# Reading a nanobody interface on cytochrome b-c1 complex subunit 7

The target is cytochrome b-c1 complex subunit 7 from Kluyveromyces lactis: MPQTFTSIAKIGDYILRTPALAKVVVPIAHQFINLSGYRKMGLRFDDLIEEENELAQTALRRLPADESYARIYRIINAHQLSLSHHLLPKDKWTKPEDDIPYLTPYLLEAEAFVKEKEELDNLEVAK

The starting binder is a nanobody (VHH) of 118 residues: EVQLVESGGGLVQPGRSLTLSCAASGFTSSLGAMGWYRQAPGKQRELVAAIEVDVTIYADSVKGRFTISRDNAKNSIYLQMNSLRPEDTALYYCAAHRIRRGRPLQYWGQGTQVTVSS

Here is the predicted structure of the unmutated complex.
């Protein structure tokens, strides 16, 4: 429990210092306290990142194919469980060590690229 | 809100082909995973195929016969169904899968009937 709160606080601090990433991840943070159940559906935290925005779409395009397959499979299985009002057996819940922030690095890279492009565009306009 | 409209269903003979289309509207950017599900009478709705960006997955029962594709310019997905069998007879639904506020959400179309019969 203390490590979980510490990890959330570190992620929260980082997100707040990264405005574009905050737009993607802050809605997830509002649900995080109530989302201890996402692991019971076989999901990872990064599976909960909302995909309908430019940063997320850029990150998803750069995600390696094997991780993309695994992500889609996890999300589809979670929806099937939700349709049937079931959870996975406890031995199949996402373990803390398997809850890897696999998409976060690509989000950070995408955000860095957007900032670099904005700086270049502003230099061209300002002259 | 996201709206999905399927088309292309119909009555076909076994061994023939059919293409389903699903047009999506009511969104401001690219949707995440989209897919096709089917439900035969008396059976549960089951996944047929899904696509996210350029990654595709298929149910084992249709692998090699069905192909899902996406046209981002038209905000549409398609299901090319080849070598149709009577067992493929079902109501086919288009679905969009989203994550909102940490919750998995699904949006469904009305369904289009595919009947494979002599």
């Amino acid at each position: 429990m203390p490590q979980t709160f510490t990890s959330i606080a570190k992620i929260g601090d980082y997100i707040l210092r990264t405005p574009a990433l905050a737009k993607v991840v802050v809605p997830i943070a509002h649900q995080f306290i109530n989302l201890s159940g996402y692991r019971k559906m076989g999901l990872r935290f990064d599976d909960l990142i909302e995909e309908e925005n430019e940063l997320a779409q850029t990150a998803l395009r750069r995600l390696p194919a094997d991780e993309s397959y695994a992500r889609i499979y996890r999300i589809i299985n979670a929806h099937q469980l939700s349709l049937s009002h079931h959870l996975l057996p406890k031995d199949k819940w996402t373990k803390p060590e398997d809850d890897i922030p696999y998409l976060t690095p690509y989000l950070l890279e995408a955000e860095a690229f957007v900032k670099e492009k904005e700086e270049l565009d502003n230099l061209e306009v300002a002259k | 809100e996201v709206q999905l409209v399927e088309s292309g269903g119909g009555l076909v003979q076994p061994g023939r082909s059919l293409t389903l289309s699903c047009a999506a509207s009511g969104f401001t950017s690219s949707l995440g995973a989209m897919g096709w599900y089917r439900q035969a009478p008396g059976k549960q709705r089951e996944l047929v195929a899904a696509i996210e960006v350029d990654v595709t997955i298929y149910a084992d029962s249709v692998k090699g016969r069905f192909t899902i594709s996406r046209d981002n310019a038209k905000n549409s997905i398609y299901l090319q169904m080849n070598s149709l069998r009577p067992e493929d007879t079902a109501l086919y639904y288009c679905a969009a899968h989203r994550i909102r506020r940490g919750r998995p959400l699904q949006y469904w179309g009305q369904g289009t009937q595919v009947t494979v019969s002599s």

The site is mostly helical. One target helix offers the nonpolar side chains of Y69, I72 and I76, with R71 and H79 alongside, while a nearby loop carries the acidic run E50, E51 and E52. The binder's CDR2 loop lies against the helix and also reaches target L60 and R61. Its CDR3 loop surrounds target H79 and extends arginines toward the acidic run.

All structures and binding outcomes here come from computation, not from measurement. Residues are numbered sequentially along each chain, without an antibody numbering scheme. Every swap is in the binder, and each variant is built on and compared with the baseline, the best design so far.

## Around target H79 and along the helix

What happens when CDR3 takes the swaps H97V/R98E/P104H?

Prediction: The variant ranks worse. In the baseline, binder H97 and P104 touch target H79, and binder R98 forms a salt bridge with target E52. The variant cannot be placed reliably, so its contacts are unknown. A glutamate facing the acidic loop may be repelled, but the three swaps cannot be separated here.

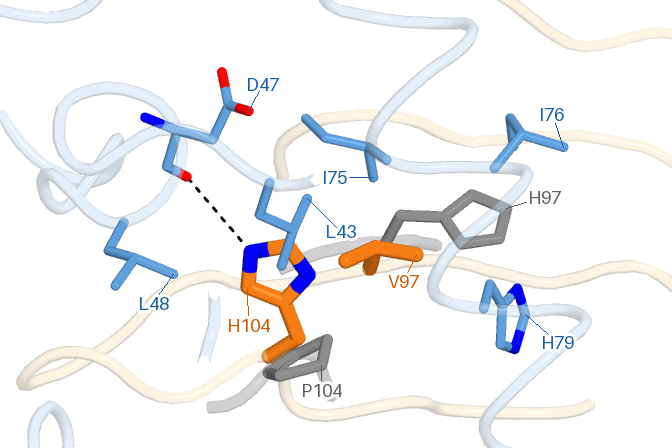
H97V and P104H near target L48, I76 and H79, with old side chains in gray, new ones in orange and target residues in blue. The close-ups each come from a single predicted structure, whose polar contacts are dashed; a bond that most other predictions lack is treated as absent in the text.

How does a larger side chain in CDR2, V55W, fare?

Prediction: This is a poorer predicted binder. The valine rests against target S68, Y69 and I72, whereas the tryptophan variant has no trustworthy docked position. The bulky ring may be awkward to fit in this setting, though no contacts confirm that.

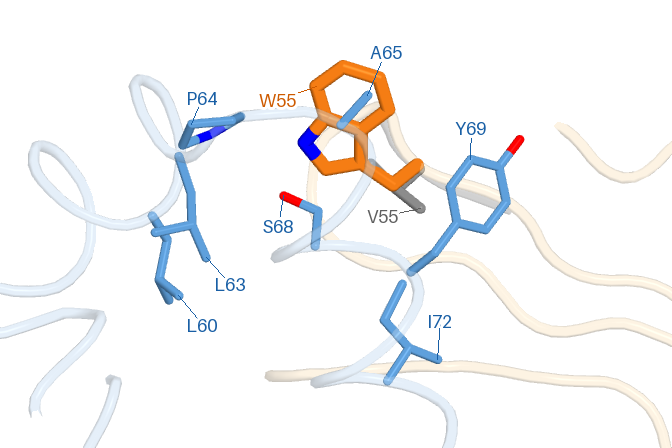
V55W beside target S68, Y69 and I72.

What does Q106H do at the end of CDR3?

Prediction: It ranks far better and becomes the baseline. Glutamine touches target H79, while histidine reaches both H79 and L83. Binder H97 loses its hydrogen bond to target H79, but binder R98 gains a backbone hydrogen bond there, and binder A50 meets target I76. A compact, polar ring plausibly suits a patch that is part polar and part greasy.

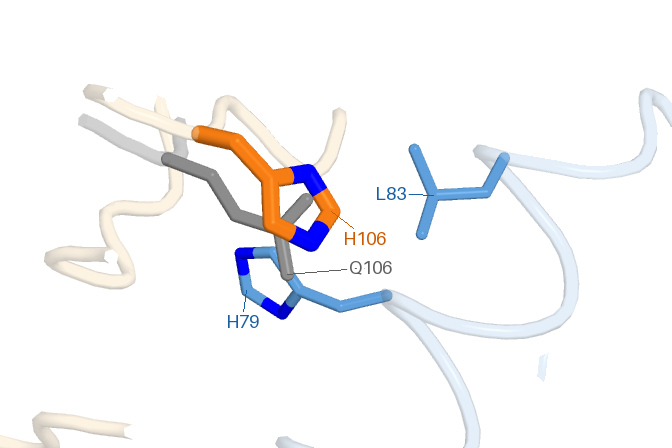
Q106H beside target H79 and L83.

And if that ring is exchanged for another, with H106F?

Prediction: The swap is predicted to be deleterious, so H106 stays. Phenylalanine keeps target H79 but trades L83 for A78 and S82, and the binder shifts. Its framework Y37 engages target I76 and Q80, while its H97 leaves the helix and its R98 loses the backbone bond. A ring alone is apparently not enough to preserve the arrangement.

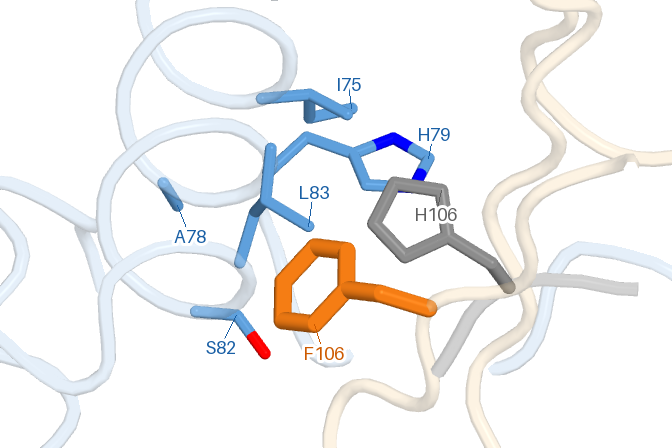
H106F among target A78, H79, S82 and L83.

## CDR2 and the middle of CDR3

What comes of the pair V55W/R101Y?

Prediction: The pair is predicted to be neutral and is not kept. Like valine, tryptophan touches target S68 and Y69, and it adds A65 and hydrogen bonds to S68 and the L60 backbone. Binder position 101 exchanges contact with target F32 for a backbone hydrogen bond to N34. Losses elsewhere, including binder R98's salt bridge to target E52, may offset the gains.

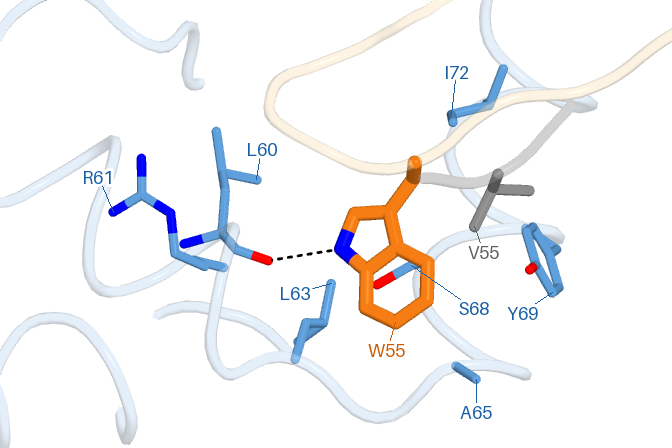
V55W with target L60, A65, S68 and Y69.

Does moving a side-chain branch, I99L, matter?

Prediction: The variant ranks about the same, and the baseline stands. Leucine retains target L43 and L48, adds I75 and H79, and makes a backbone hydrogen bond to E50. Meanwhile binder A50 and H97 lose target I76. A residue can touch more of the target without improving the whole design.

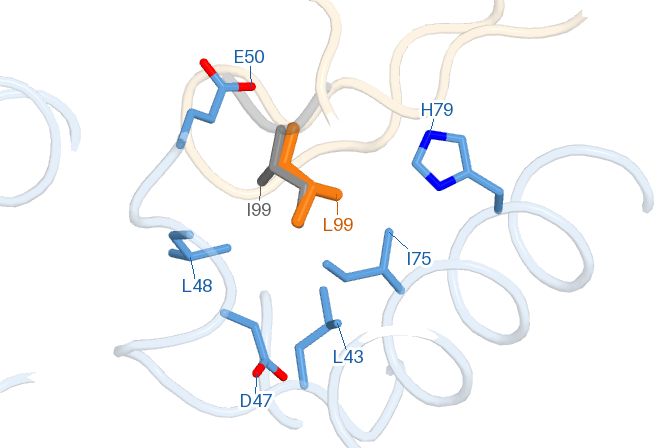
I99L among target L43, L48, I75 and H79.

What follows from removing two charges with E52Q/R101P?

Prediction: The result is a far poorer predicted binder. Binder E52's salt bridge to target R71 becomes a hydrogen bond, and binder position 101 moves from target F32 to L48. Binder R98 also loses its salt bridge and backbone bond. The missing charge pair, a loop constrained by proline, or both could be responsible.

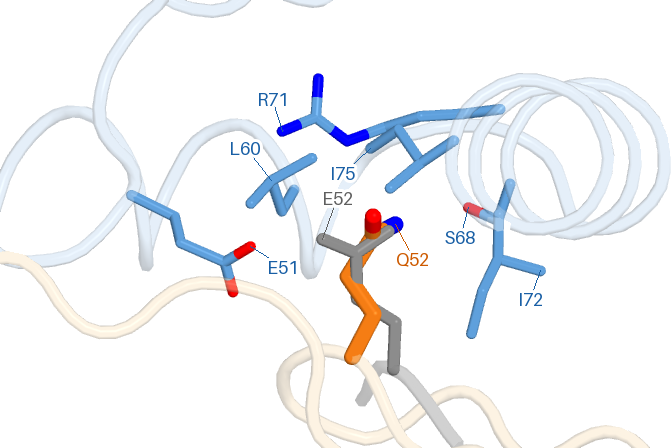
Binder swap E52Q beside target R71 and I72.

How does H97V behave by itself?

Prediction: It is predicted to be beneficial and is carried forward. Valine touches target I76 and H79, just as histidine does. Since the baseline histidine no longer hydrogen-bonds to target H79, a small nonpolar side chain may fill this spot more comfortably. The earlier loss with H97V/R98E/P104H may therefore reflect the other swaps or the different baseline.

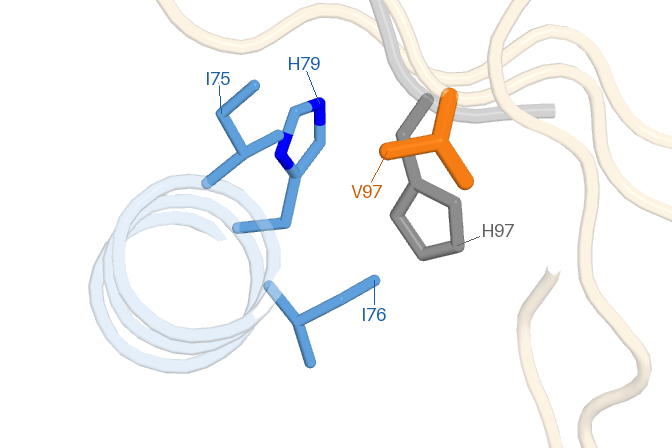
H97V against target I75, I76 and H79.

## The nonpolar face and its edges

What do three leucines, A33L/V53L/I99L, bring?

Prediction: The variant ranks better and takes over as the baseline. Binder A33 only grazes target E51, whereas L33 lies on target I72, I75 and I76. Binder L53 keeps target L60 and R61, and binder L99 adds target H79. Fuller coverage of the nonpolar helix face is a reasonable explanation, though no single swap can claim the gain.

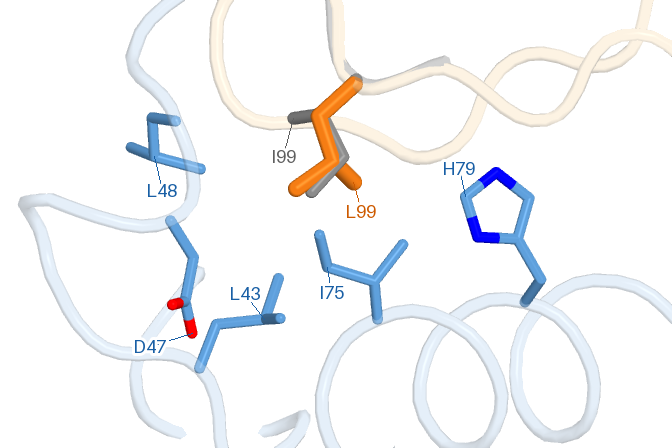
I99L with target L43, D47, L48, I75 and H79.

Where does I57M/V97H/R100F leave the design?

Prediction: It ranks worse. Methionine keeps isoleucine's contacts with target Y69, I72 and Y73, and histidine touches target I76 as well as H79. The sharpest change is at binder position 100, where arginine pairs with target E50, E51 and E52 but phenylalanine finds no lasting partner. That loss probably hurts, as may undoing H97V.

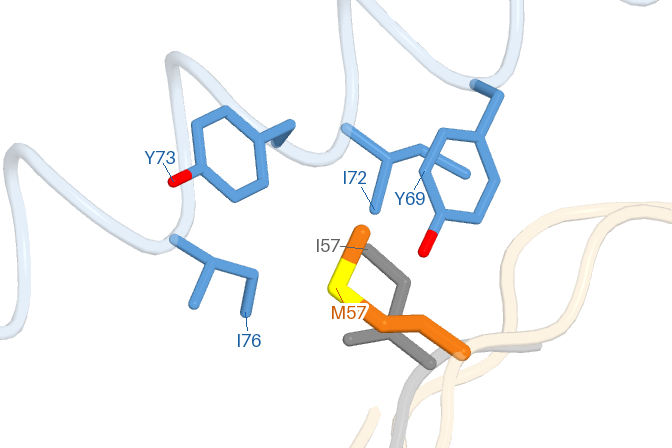
I57M beside target Y69, I72 and Y73.

What about a set of nonpolar exchanges, L33I/V55I/P104L?

Prediction: Together they are predicted to be strongly deleterious. Binder I33 meets the same helix residues as leucine, and binder I55 adds target S68. Binder P104, however, nestles among target M41, A78, H79 and S82, while its replacement only skims the surface, which makes that swap the main suspect.

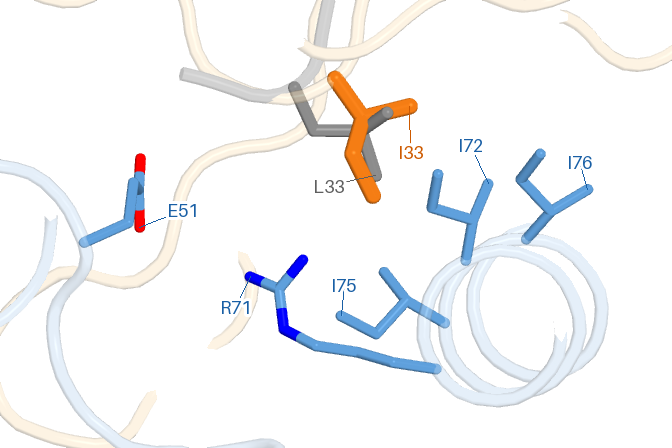
L33I against target I72, I75 and I76.

What does P104L do alone?

Prediction: It too ranks far worse. Of proline's target partners, leucine holds only A78, and binder L99 loses target L43. This swap is thus sufficient for a large predicted loss. Proline's compact ring probably both fits the surface and holds CDR3 in a useful shape.

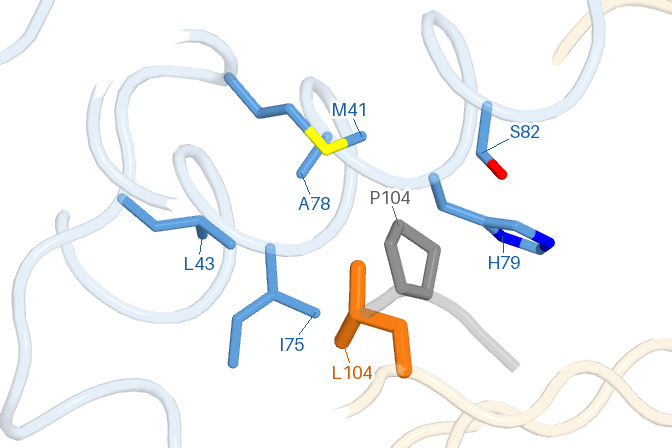
P104L among target M41, A78, H79 and S82.

## Between the acidic loop and target L83

How does the interface respond to L53W/L99R?

Prediction: The ranking is about level, and the baseline is retained. Tryptophan keeps target R61 but gives up L60. Arginine still lies along target L48, I75 and H79, adding hydrogen bonds to the D47 and I49 backbone and a salt bridge to E51. Its long stem may stand in for leucine, while its closeness to positively charged target R71 may cancel the polar gains.

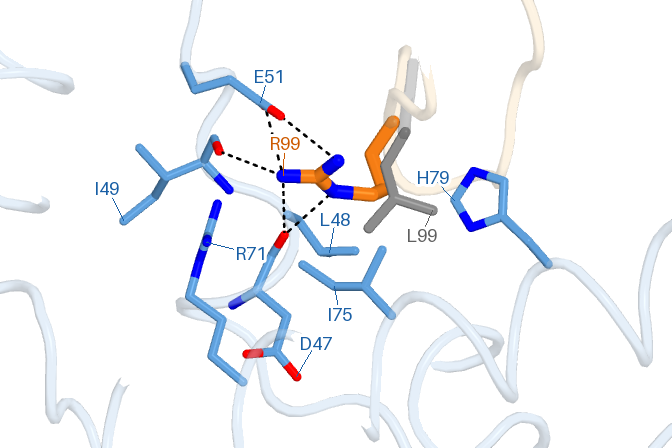
L99R with target D47, I49, E51 and R71.

What is the effect of R98H?

Prediction: It makes a poorer predicted binder. Arginine forms salt bridges with target E51 and E52 and a backbone hydrogen bond to H79. Histidine only touches and hydrogen-bonds to target E51. Being shorter and mostly uncharged, it seems a weak match for the acidic loop.

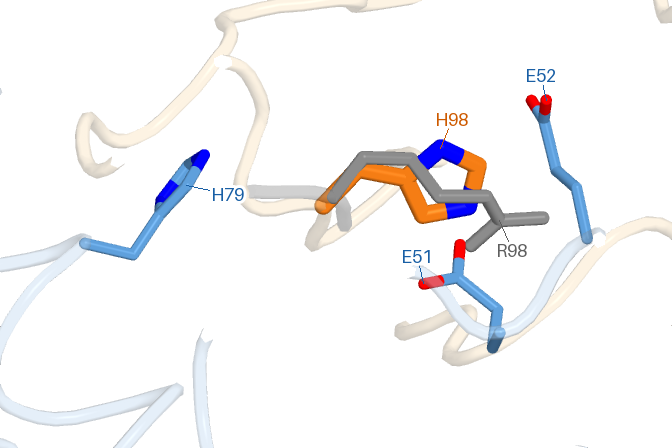
R98H near target E51, E52 and H79.

Suppose CDR3 takes three polar swaps, L99H/P104T/H106N. What then?

Prediction: The combination ranks worse. Binder H99 hydrogen-bonds to target E51 and the D47 backbone but lacks leucine's contacts with L43 and H79. Binder T104 hardly reaches the target, and binder N106 hydrogen-bonds to target H79 while losing L83. The new hydrogen bonds apparently do not repay the lost packing.

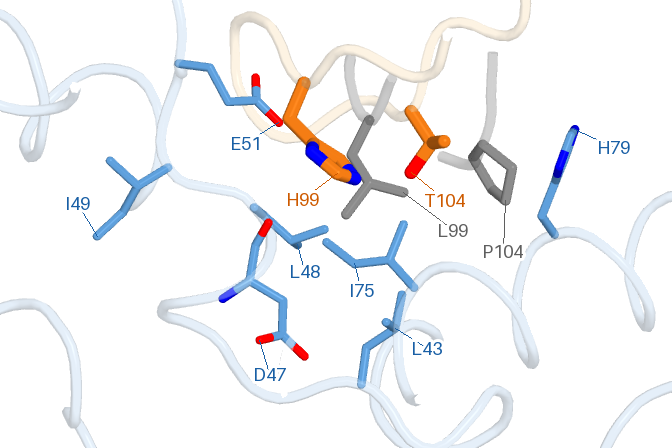
L99H and P104T near target D47, L48, E51 and H79.

How does A50L/H106L compare?

Prediction: It is predicted to be slightly deleterious. Both positions keep their target partners, I76 for binder position 50 and H79 and L83 for 106, so these contacts do not explain the dip. Binder L33, L47 and E52 lose some contact with the helix, perhaps reflecting a subtly altered fit.

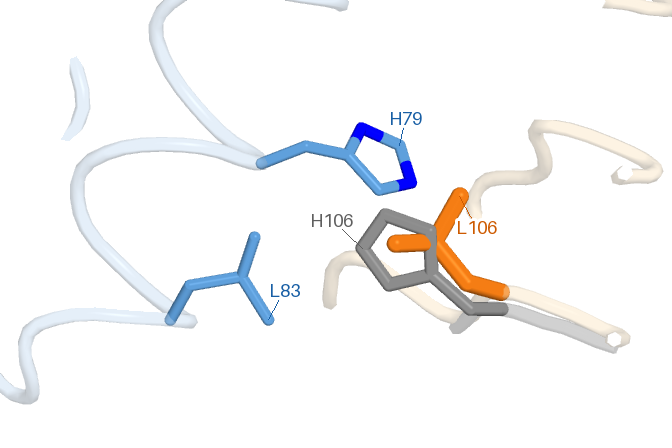
H106L beside target H79 and L83.

## CDR1 and the helix around target I72

What changes with S29F/L33I/L99I?

Prediction: This variant is a poorer predicted binder. Phenylalanine settles on target E52, N53 and E54, which serine only brushes. However, binder I33 loses target I76, and binder I99 moves toward target I49 and E50, away from L43, I75 and H79. Extra contact on a polar edge may be worth less than coverage of the nonpolar center.

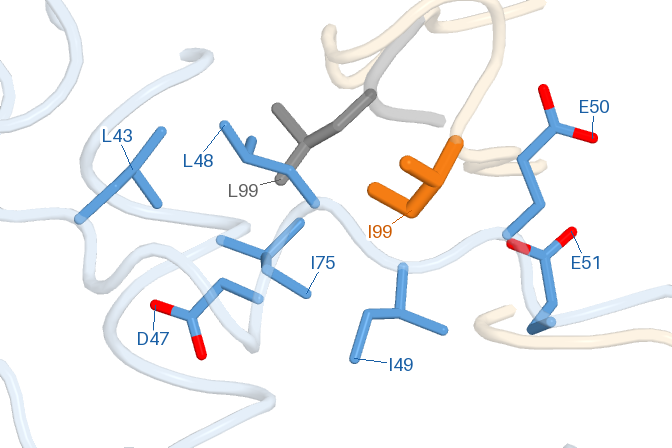
L99I among target L43, L48, I49, E50 and I75.

What does I57M/L105A yield?

Prediction: It ranks slightly better, and both swaps join the baseline. Methionine touches target Y69, I72 and Y73 as isoleucine does, and alanine preserves leucine's backbone hydrogen bond to target H79. The unchanged contacts leave the small gain unexplained.

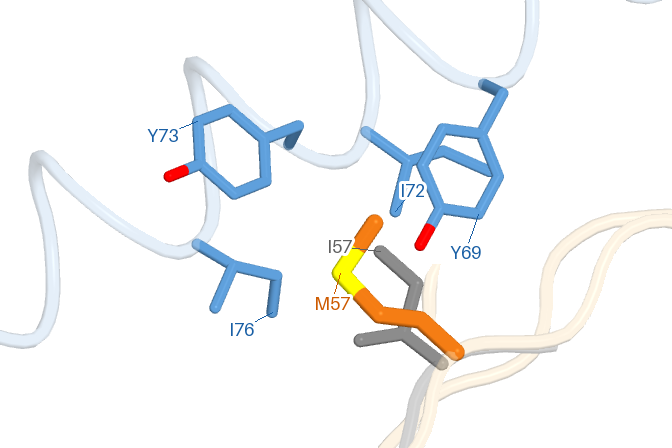
I57M with target Y69, I72, Y73 and I76.

What if one side chain shrinks while another grows, in L33S/A50I?

Prediction: The pair is predicted to be neutral and is not adopted. Leucine lies against target I72 and I75, whereas serine makes only glancing contact with the helix. Isoleucine meets target I76 as alanine does. Its extra bulk, or new hydrogen bonds from binder T28 and S29 to target E52, may compensate.

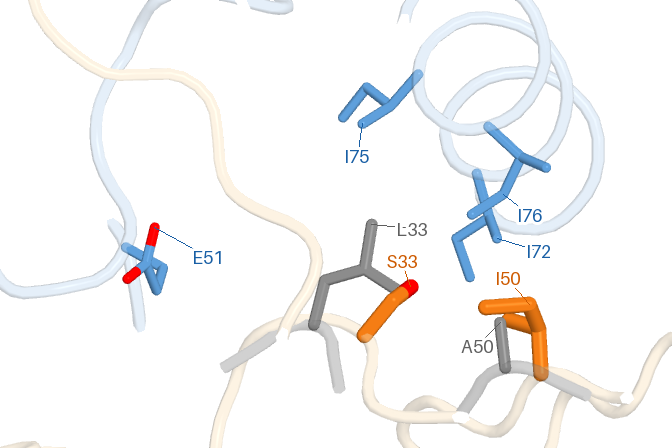
L33S and A50I near target I72, I75 and I76.

## The whole interface

The best design carries A33L/V53L/I57M/H97V/I99L/L105A/Q106H. It ranks far better than the start, and its interface is predicted with confidence.

Its sequence is: EVQLVESGGGLVQPGRSLTLSCAASGFTSSLGLMGWYRQAPGKQRELVAAIELDVTMYADSVKGRFTISRDNAKNSIYLQMNSLRPEDTALYYCAAVRLRRGRPAHYWGQGTQVTVSS

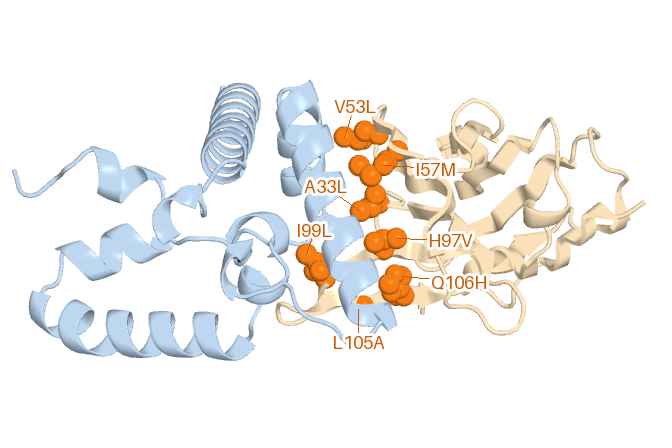
The final complex, with the target in pale blue, the binder in pale orange and side chains that differ from the start as orange spheres.

The predictions favor a CDR3 that fits closely around target H79. That means histidine at binder position 106, reaching target L83, a small nonpolar valine at 97, and proline at 104. Binder position 105 bonds through its backbone, and alanine suffices there.

They also favor matched charges, with binder R98 and R100 facing the target's acidic loop and binder E52 facing target R71. Only R98 is tested alone, so the case for the other two is less direct.

Along the helix, the favored design places nonpolar binder residues L33, V55 and M57 over the target face from Y69 to I75, with binder L99 reaching across to target L43 and L48. There is some latitude here, since serine at binder position 33 and arginine at 99 each appear in a neutral pair.

The predictions argue most clearly against leucine at binder position 104, and also against phenylalanine at 106, tryptophan alone at 55, and removing the charges that pair with the target. Added contacts deserve caution whenever they come at the expense of the packing around target H79 or the salt bridges beside it.